The target is a bacterial ArsR-type helix-turn-helix protein, from a family known for DNA-binding regulators. The binder is a nanobody, numbered here sequentially along its chain.

Target sequence: MSTPQPEEIQQVTQMFKMLSDPTRLKILLSLQEGERNVTSIAGEVHMEQSAVSHQLKLLKDNRIIKSERQGKTILYSLDDKHVVDILQKTFEHIHHR

Starting nanobody: QVQLVESGGGLVQAGGSLRLSCAASGYTFSLGIAGWFRQAPGKEREGVAAMNFILESTLYADSVKGRFTISRDKGKNTVYLQMDSLKPEDTATYYCAARKVFTRTREYQHWGQGTQVTVSS

Predicted structure:
């Protein structure tokens, strides 16, 4: 007999999984400075566009970022300001060292 | 408590060079964003250069592109502004500024006291 984990606990762990990757953190940091298309993000984080696109899909599927079509381009931006607050507190903590 | 201290300003002839330094205490440049700003008398403060140390990316005002370079000393928690081909129009008080990442605004939270740069013709 298994005991299912509460759906809320699973949502929390999935959020931290999304934030625990250096590449995804750099993508989020790029988007902190404003809306970006995939080409700009790839240039800023020093990765190929296909690898960045994969990470953007993961972040979007988990509602950490959002996208909007503007003409022929898709622009990405941060969607969840509570996630940004968590990251802010984490970086502030490390700065206090 | 965050403290930023600029140095390296002075009087220089047009066409010359200066290197500004900014040392930080209570703040780790390698985990944040630093900028150089300047303000001439009677003018608004303007951004000159910025560096995101995590992404290793830089941004420059059009008026200084190709002449100024922002850089850092990985071992000293210090950021620099190398200013080449200086013009009288670059005369200003130069400020080091820093901000943490993932803040709700993109405003700089920490500022130095400034260092004077005077470029004579």
């Amino acid at each position: 007999m298994s005991t299912p984990q509460p759906e809320e606990i699973q949502q929390v762990t999935q959020m931290f999984k999304m934030l625990s990757d250096p590449t995804r953190l750099k993508i989020l940091l790029s988007l902190q400075e404003g809306e970006r298309n995939v080409t700009s993000i790839a240039g800023e984080v020093h990765m190929e566009q296909s690898a960045v696109s994969h990470q953007l899909k993961l972040l979007k599927d988990n509602r950490i970022i959002k996208s909007e079509r503007q003409g022929k381009t898709i622009l990405y931006s941060l969607d969840d300001k509570h996630v940004v607050d968590i990251l802010q507190k984490t970086f502030e903590h490390i700065h206090h060292r | 408590q965050v403290q930023l201290v600029e140095s390296g300003g002075g009087l220089v002839q047009a066409g010359g060079s200066l290197r500004l330094s900014c040392a930080a205490s209570g703040y780790t440049f390698s985990l944040g964003i630093a900028g150089w700003f300047r303000q001439a008398p009677g003018k608004e403060r303007e951004g000159v250069a910025a560096m995101n140390f995590i992404l290793e990316s830089t941004l420059y005002a059009d008026s200084v592109k190709g002449r100024f370079t922002i850089s850092r000393d990985k071992g000293k928690n210090t950021v620099y502004l190398q200013m080449d081909s200086l013009k009288p129009e670059d005369t200003a008080t130069y400020y080091c500024a820093a901000r943490k990442v993932f803040t709700r605004t993109r405003e700089y939270q920490h500022w130095g006291q400034g260092t004077q740069v005077t470029v004579s013709s």

The site lies mostly on helices, including those carrying the target's Leu29 and Phe91, and takes in a loop from Gln32 to Glu35. Each round makes one mutation in the parent, the best design so far. All structures and binding changes are computed predictions, not laboratory observations.

## Round 1: V101K

Could V101K weaken the interaction with the target?

Prediction: Yes, it likely weakens it a great deal. The binder's Val101, in CDR3, rests against the target's Leu29 and Phe91. With lysine there, the model cannot place the nanobody reliably, probably because a long, charged side chain suits this greasy surface poorly.

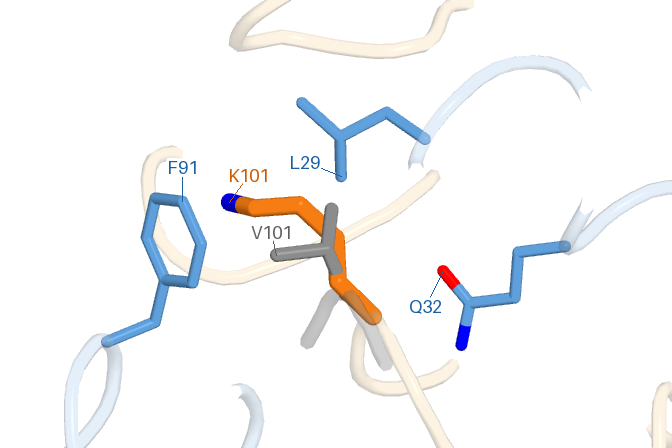
V101K beside the target's Leu29, Gln32 and Phe91, with the old side chain gray, the new one orange and target residues blue. Throughout, dashed lines are the polar contacts of just the one model drawn; a bond that most other predictions lack is treated as absent in the text.

## Round 2: V101G

What consequence does V101G have for binding?

Prediction: Binding becomes weaker. Glycine removes the side chain that meets the target's Leu29 and Phe91, and the pose is again uncertain. Both substitutions suggest that this spot needs nonpolar bulk, so Val101 stays.

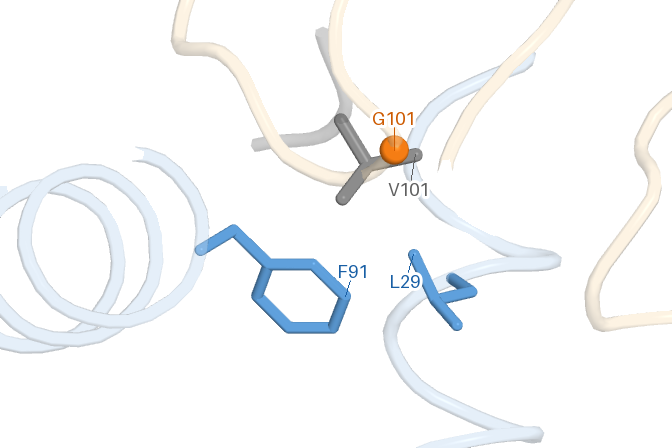
V101G with the target's Leu29 and Phe91.

## Round 3: F102Y

Which direction does binding move with F102Y?

Prediction: Downward. The binder's Phe102, in CDR3, sits in a largely hydrophobic pocket formed by the target's Leu28, Leu29, Gln32, Val84, Leu87, Gln88 and Phe91. Tyrosine keeps most of this packing and hydrogen-bonds to the target's Leu25 backbone, but loses Val84. The new bond may not repay the cost of burying a hydroxyl.

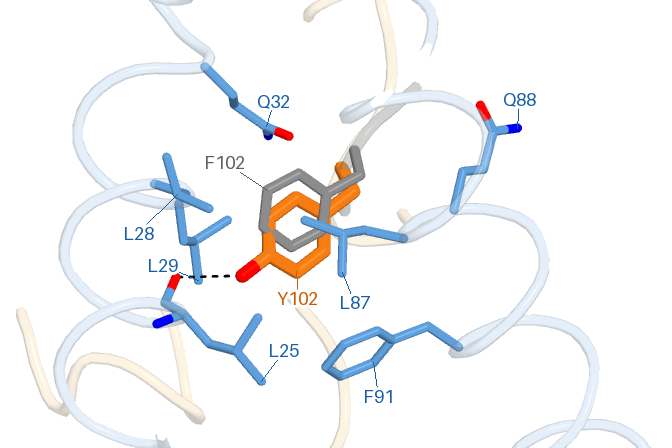
F102Y among the target's Leu25, Leu28, Leu29, Gln32, Leu87, Gln88 and Phe91.

## Round 4: R106Y

Could R106Y cost the binder some of its grip?

Prediction: No, the grip tightens. The binder's Arg106, in CDR3, touches the target's Glu33 and hydrogen-bonds to its backbone. Tyrosine instead lies along Gln32, Glu33 and Gly34, where a flat ring plausibly covers the loop better.

The pose also shifts. The binder's Ile33 reaches the target's Gln32, while its Asn52 and Ser57 gain hydrogen bonds to the target's Leu29 backbone and Glu44, respectively. CDR1 gives up some contacts with the target's Ile94 and His95. This variant becomes the parent.

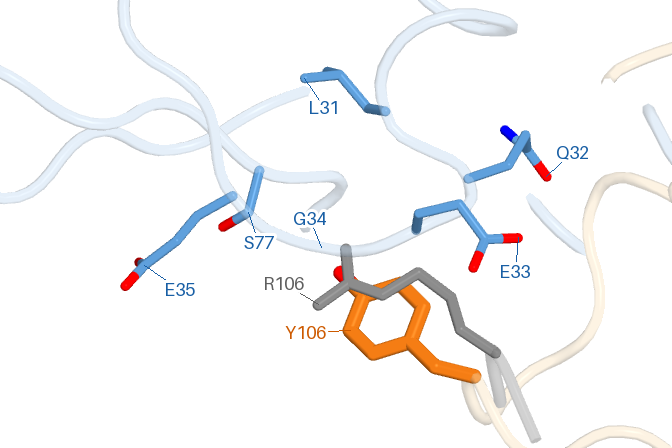
R106Y by the target's Gln32, Glu33 and Gly34, with the old binder laid onto the new pose.

## Round 5: R104S

How's binding affected by R104S?

Prediction: Very negatively. The binder's Arg104, in CDR3, leans on the target's Lys81 and forms a salt bridge with Asp85. Serine has neither the reach nor the charge for that bridge, which may be why no dependable pose emerges.

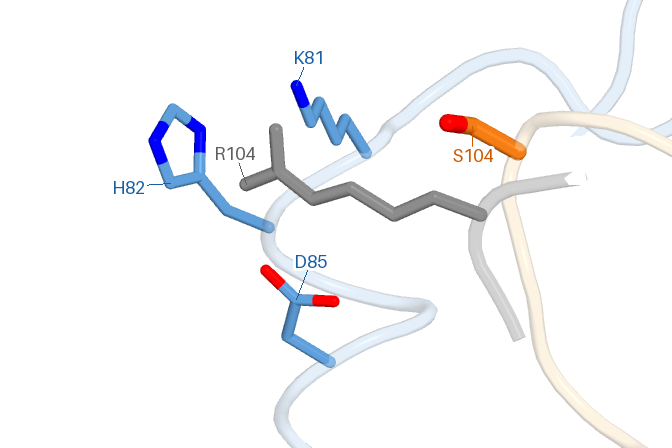
R104S near the target's Lys81, His82 and Asp85.

## Round 6: R99Y

Could R99Y weaken the interaction?

Prediction: Yes, it likely weakens it sharply. The binder's Arg99, in CDR3, touches the target's Gln32, hydrogen-bonds to its backbone and forms a salt bridge with Glu33. With tyrosine, the model cannot settle on a complex. A ring helps against this loop from position 106, but position 99 seems to need the charge.

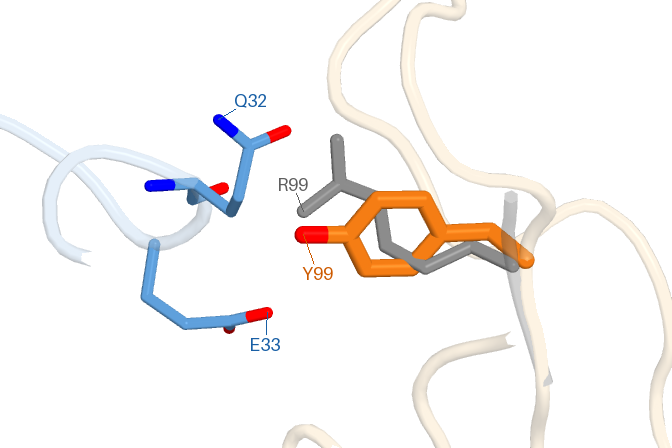
R99Y by the target's Gln32 and Glu33, with the variant laid onto the parent's pose.

## Round 7: I54Y

What does I54Y do to binding?

Prediction: Binding becomes stronger. The binder's Ile54, in CDR2, contacts the target's Leu29 and Phe91. Tyrosine keeps both and adds a hydrogen bond to His95. Its ring may cover the hydrophobic patch more fully while its hydroxyl finds a polar partner. Tyr54 joins Tyr106 in the new parent.

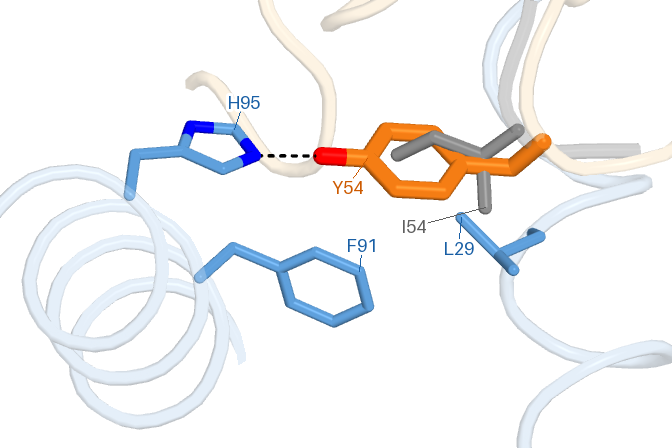
I54Y with the target's Leu29, Phe91 and His95.

## Round 8: S57Q

Which way does binding move with S57Q?

Prediction: Steeply downward. The binder's Ser57, in CDR2, touches and hydrogen-bonds to the target's Glu44. Glutamine bonds to that residue's backbone instead, and the binder's Leu55, Arg99 and Tyr108 each lose a packing contact. The longer side chain may nudge the nanobody out of its close fit.

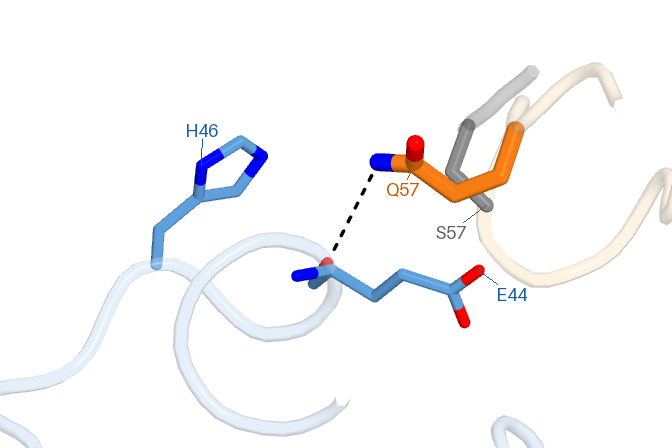
S57Q near the target's Glu44 and His46.

## Round 9: Y106K

Could Y106K cost the binder some of its grip?

Prediction: Yes, the grip loosens greatly. The binder's Tyr106 spans the target's Gln32 to Gly34, whereas lysine reaches only Glu33, much as the original arginine did. The contacts that the binder's Ile33, Asn52 and Ser57 gained in round 4 disappear too, suggesting that the ring supports the wider pose.

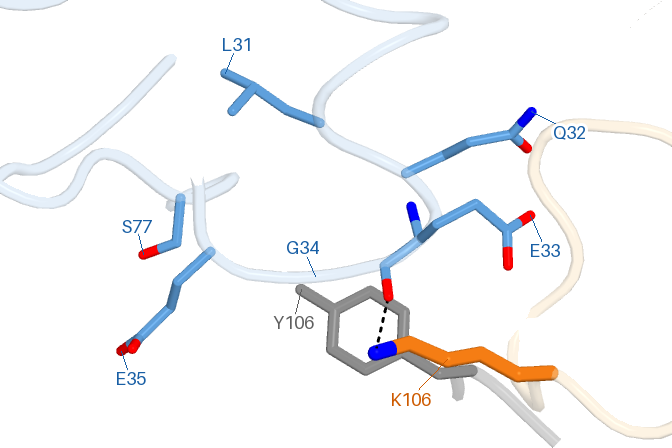
Y106K along the target's Gln32, Glu33 and Gly34.

## Round 10: F102H

How does binding respond to F102H?

Prediction: Very negatively. The binder's Phe102 still fills its pocket, now touching the target's Leu78 in place of Val84. Histidine leaves the nanobody's position in doubt. Its smaller, more polar ring is probably a poor partner for the surrounding leucines.

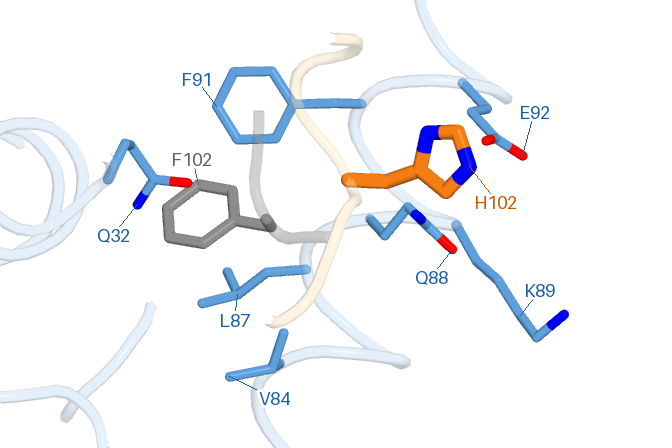
F102H near the target's Val84, Leu87, Gln88 and Phe91, with the variant laid onto the parent's pose.

## Round 11: R104F

Could R104F weaken the interaction?

Prediction: Yes, it likely weakens it considerably. Phenylalanine lies against the target's Asp79, Asp80, Lys81 and Val84, but the arginine's salt bridge to Asp85 is gone, as is its backbone hydrogen bond to Lys81. Since neither serine nor a large ring substitutes well, the charge pair looks like what matters.

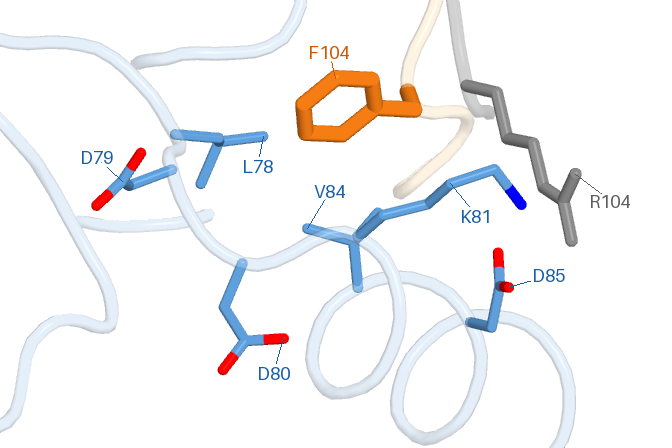
R104F with the target's Asp79, Asp80, Lys81, Val84 and Asp85.

## Round 12: F102I

What consequence does F102I have for binding?

Prediction: Binding becomes much weaker, and the model finds no convincing placement. Isoleucine is hydrophobic, but it is shorter and branches near the backbone. It probably cannot span the target's pocket from Leu28 to Phe91 as the binder's Phe102 does.

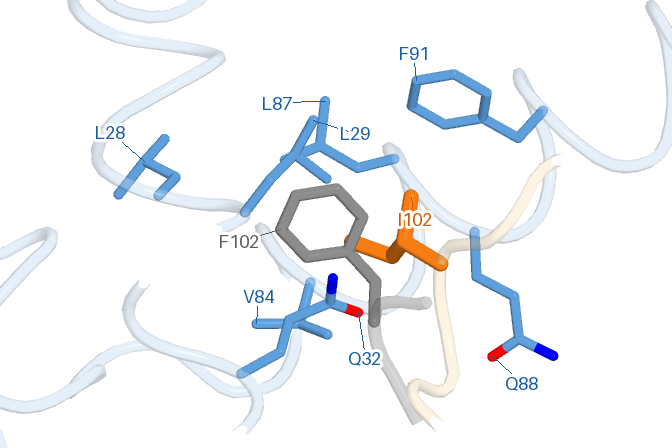
F102I among the target's Leu28, Leu29, Val84, Leu87 and Phe91.

## Round 13: L55F

Which direction does binding move with L55F?

Prediction: Far downward. The binder's Leu55, in CDR2, nestles among the target's Lys26, Leu29, Ser30 and Glu44. Phenylalanine yields no trustworthy pose, perhaps because the rigid ring is too wide for that space.

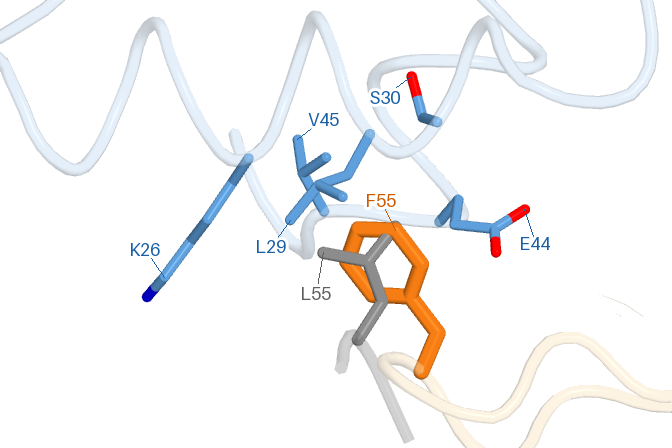
L55F beside the target's Lys26, Leu29, Ser30, Glu44 and Val45.

## Round 14: L31G

Could L31G cost the binder some of its grip?

Prediction: No, the grip tightens. The binder's Leu31, in CDR1, rests on the target's His95, which glycine only grazes. Meanwhile the binder's Lys100 gains contact with the target's Glu92. Removing bulk may let the nearby loops settle, though the contacts alone do not establish the cause. Gly31 is carried into the new parent.

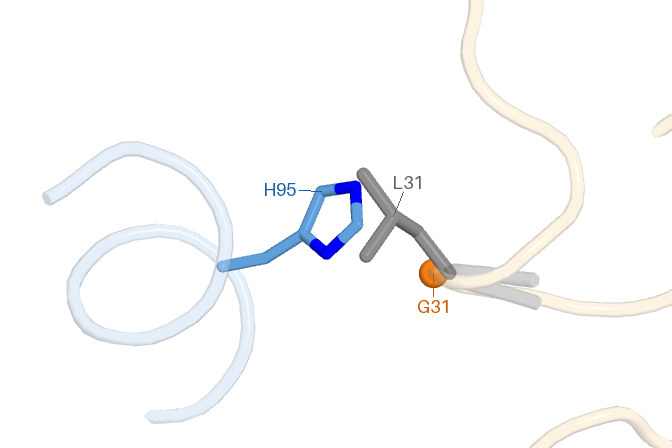
L31G next to the target's His95.

## Round 15: I33R

How's binding affected by I33R?

Prediction: Very negatively. The binder's Ile33, in CDR1, sits against the target's Gln32. Arginine turns to the target's Glu33 and makes a salt bridge, but the binder's Asn52 and Ser57 lose their hydrogen bonds, and its Leu55 leaves the target's Glu44. Fitting in the new charge pair appears to displace CDR2.

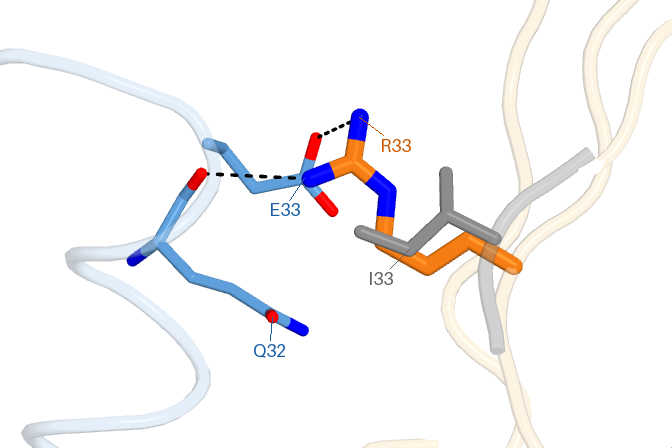
I33R with the target's Gln32 and Glu33.

## Round 16: Y54L

Could Y54L weaken the interaction?

Prediction: Yes, it likely weakens it. Leucine touches the target's Leu29 and Phe91, just as the binder's Tyr54 does. The tyrosine's hydrogen bond to the target's His95 is no longer evident in this parent, so the contacts leave the difference unexplained. Tyrosine's advantage over both isoleucine and leucine may lie in its broad ring.

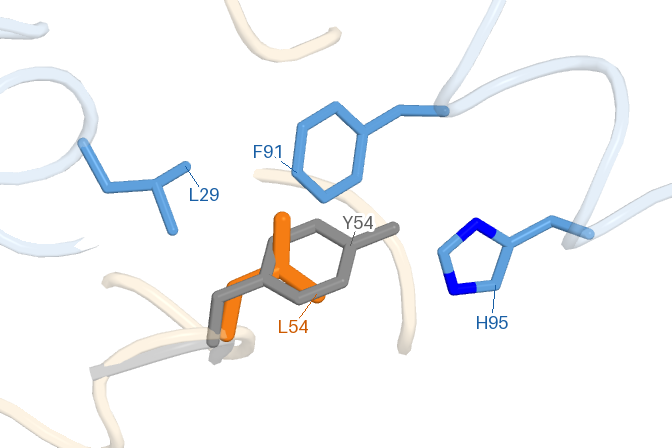
Y54L with the target's Leu29, Phe91 and His95.

## Round 17: F102L

What does F102L do to binding?

Prediction: Binding becomes much weaker. Leucine preserves the greasy character of the binder's Phe102, yet the modelled complex is unreliable. Alongside tyrosine, histidine and isoleucine, this suggests that the target's pocket wants a full-sized aromatic ring without polar groups.

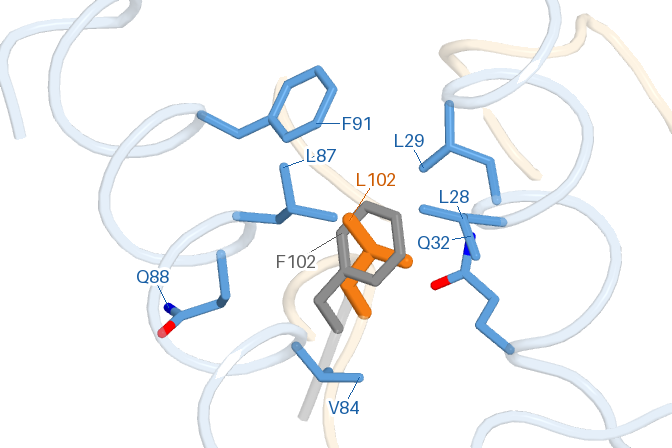
F102L among the target's Leu28, Leu29, Val84, Leu87 and Phe91.

## Round 18: T105S

Which way does binding move with T105S?

Prediction: Nowhere; it stays about flat. Neither the binder's Thr105, in CDR3, nor its serine replacement has a lasting contact with the target, so dropping a methyl group seems to matter little. The parent keeps threonine.

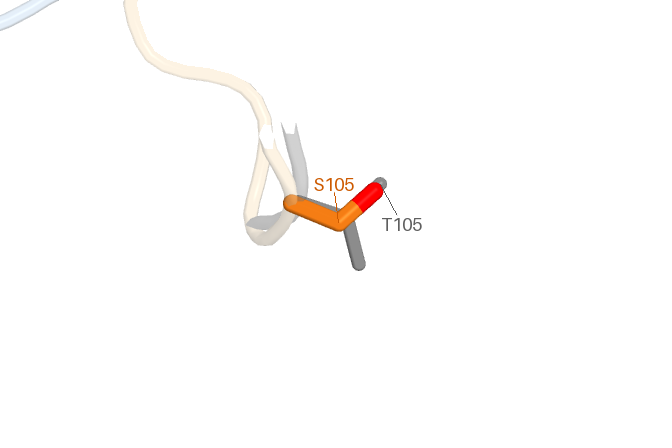
T105S, with no target residue close enough to draw.

## Round 19: Y106R

Could Y106R cost the binder some of its grip?

Prediction: Yes, the grip loosens greatly. Restoring arginine shrinks this position's coverage of the target's loop to Glu33 alone. The binder's Ile33, Asn52 and Leu59 also lose contacts. As with lysine, a positive charge appears no substitute for the ring, even beside a glutamate.

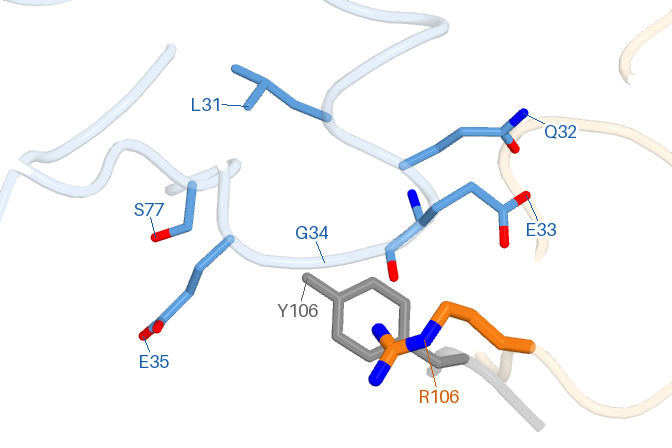
Y106R along the target's Gln32, Glu33 and Gly34.

## What this target wants

The best design is the parent from round 14, carrying L31G, I54Y and R106Y. It is predicted to bind far better than the starting nanobody, with a confidently modelled interface.

Final nanobody: QVQLVESGGGLVQAGGSLRLSCAASGYTFSGGIAGWFRQAPGKEREGVAAMNFYLESTLYADSVKGRFTISRDKGKNTVYLQMDSLKPEDTATYYCAARKVFTRTYEYQHWGQGTQVTVSS

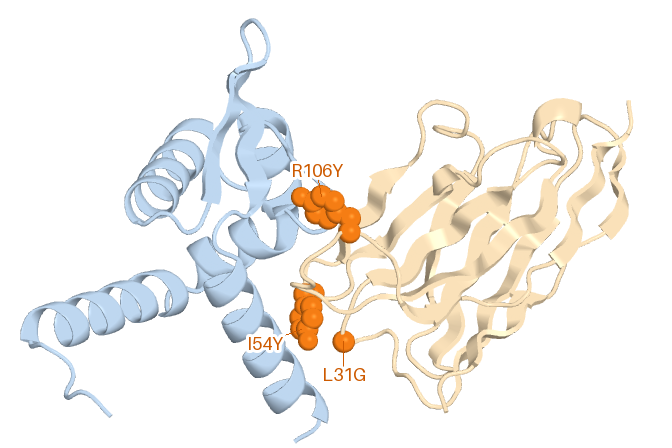
The final complex, with the target pale blue, the binder pale orange and the side chains that differ from the start as orange spheres.

The predictions favor a closely fitted hydrophobic center. The binder's Phe102 fills the pocket lined by the target's Leu28, Leu29, Leu78, Leu87 and Phe91. The binder's Val101 and Tyr54 cover the target's Leu29 and Phe91, with a compact nonpolar side chain favored at 101 and an aromatic one at 54.

Around that center, they favor arginine at binder positions 99 and 104, paired with the target's Glu33 and Asp85, and tyrosine at 106 along the target's Gln32 to Gly34 loop. Modest side chains suit the binder's Ile33, Leu55 and Ser57, and glycine is preferred to leucine at 31.

The modelled results argue against shrinking Phe102 or making it polar, charging or emptying position 101, removing either arginine, and enlarging positions 33, 55 or 57. They also discourage positive charge at 33 or 106, despite the target's nearby Glu33. A new salt bridge or hydrogen bond is not expected to help when it costs the surrounding fit.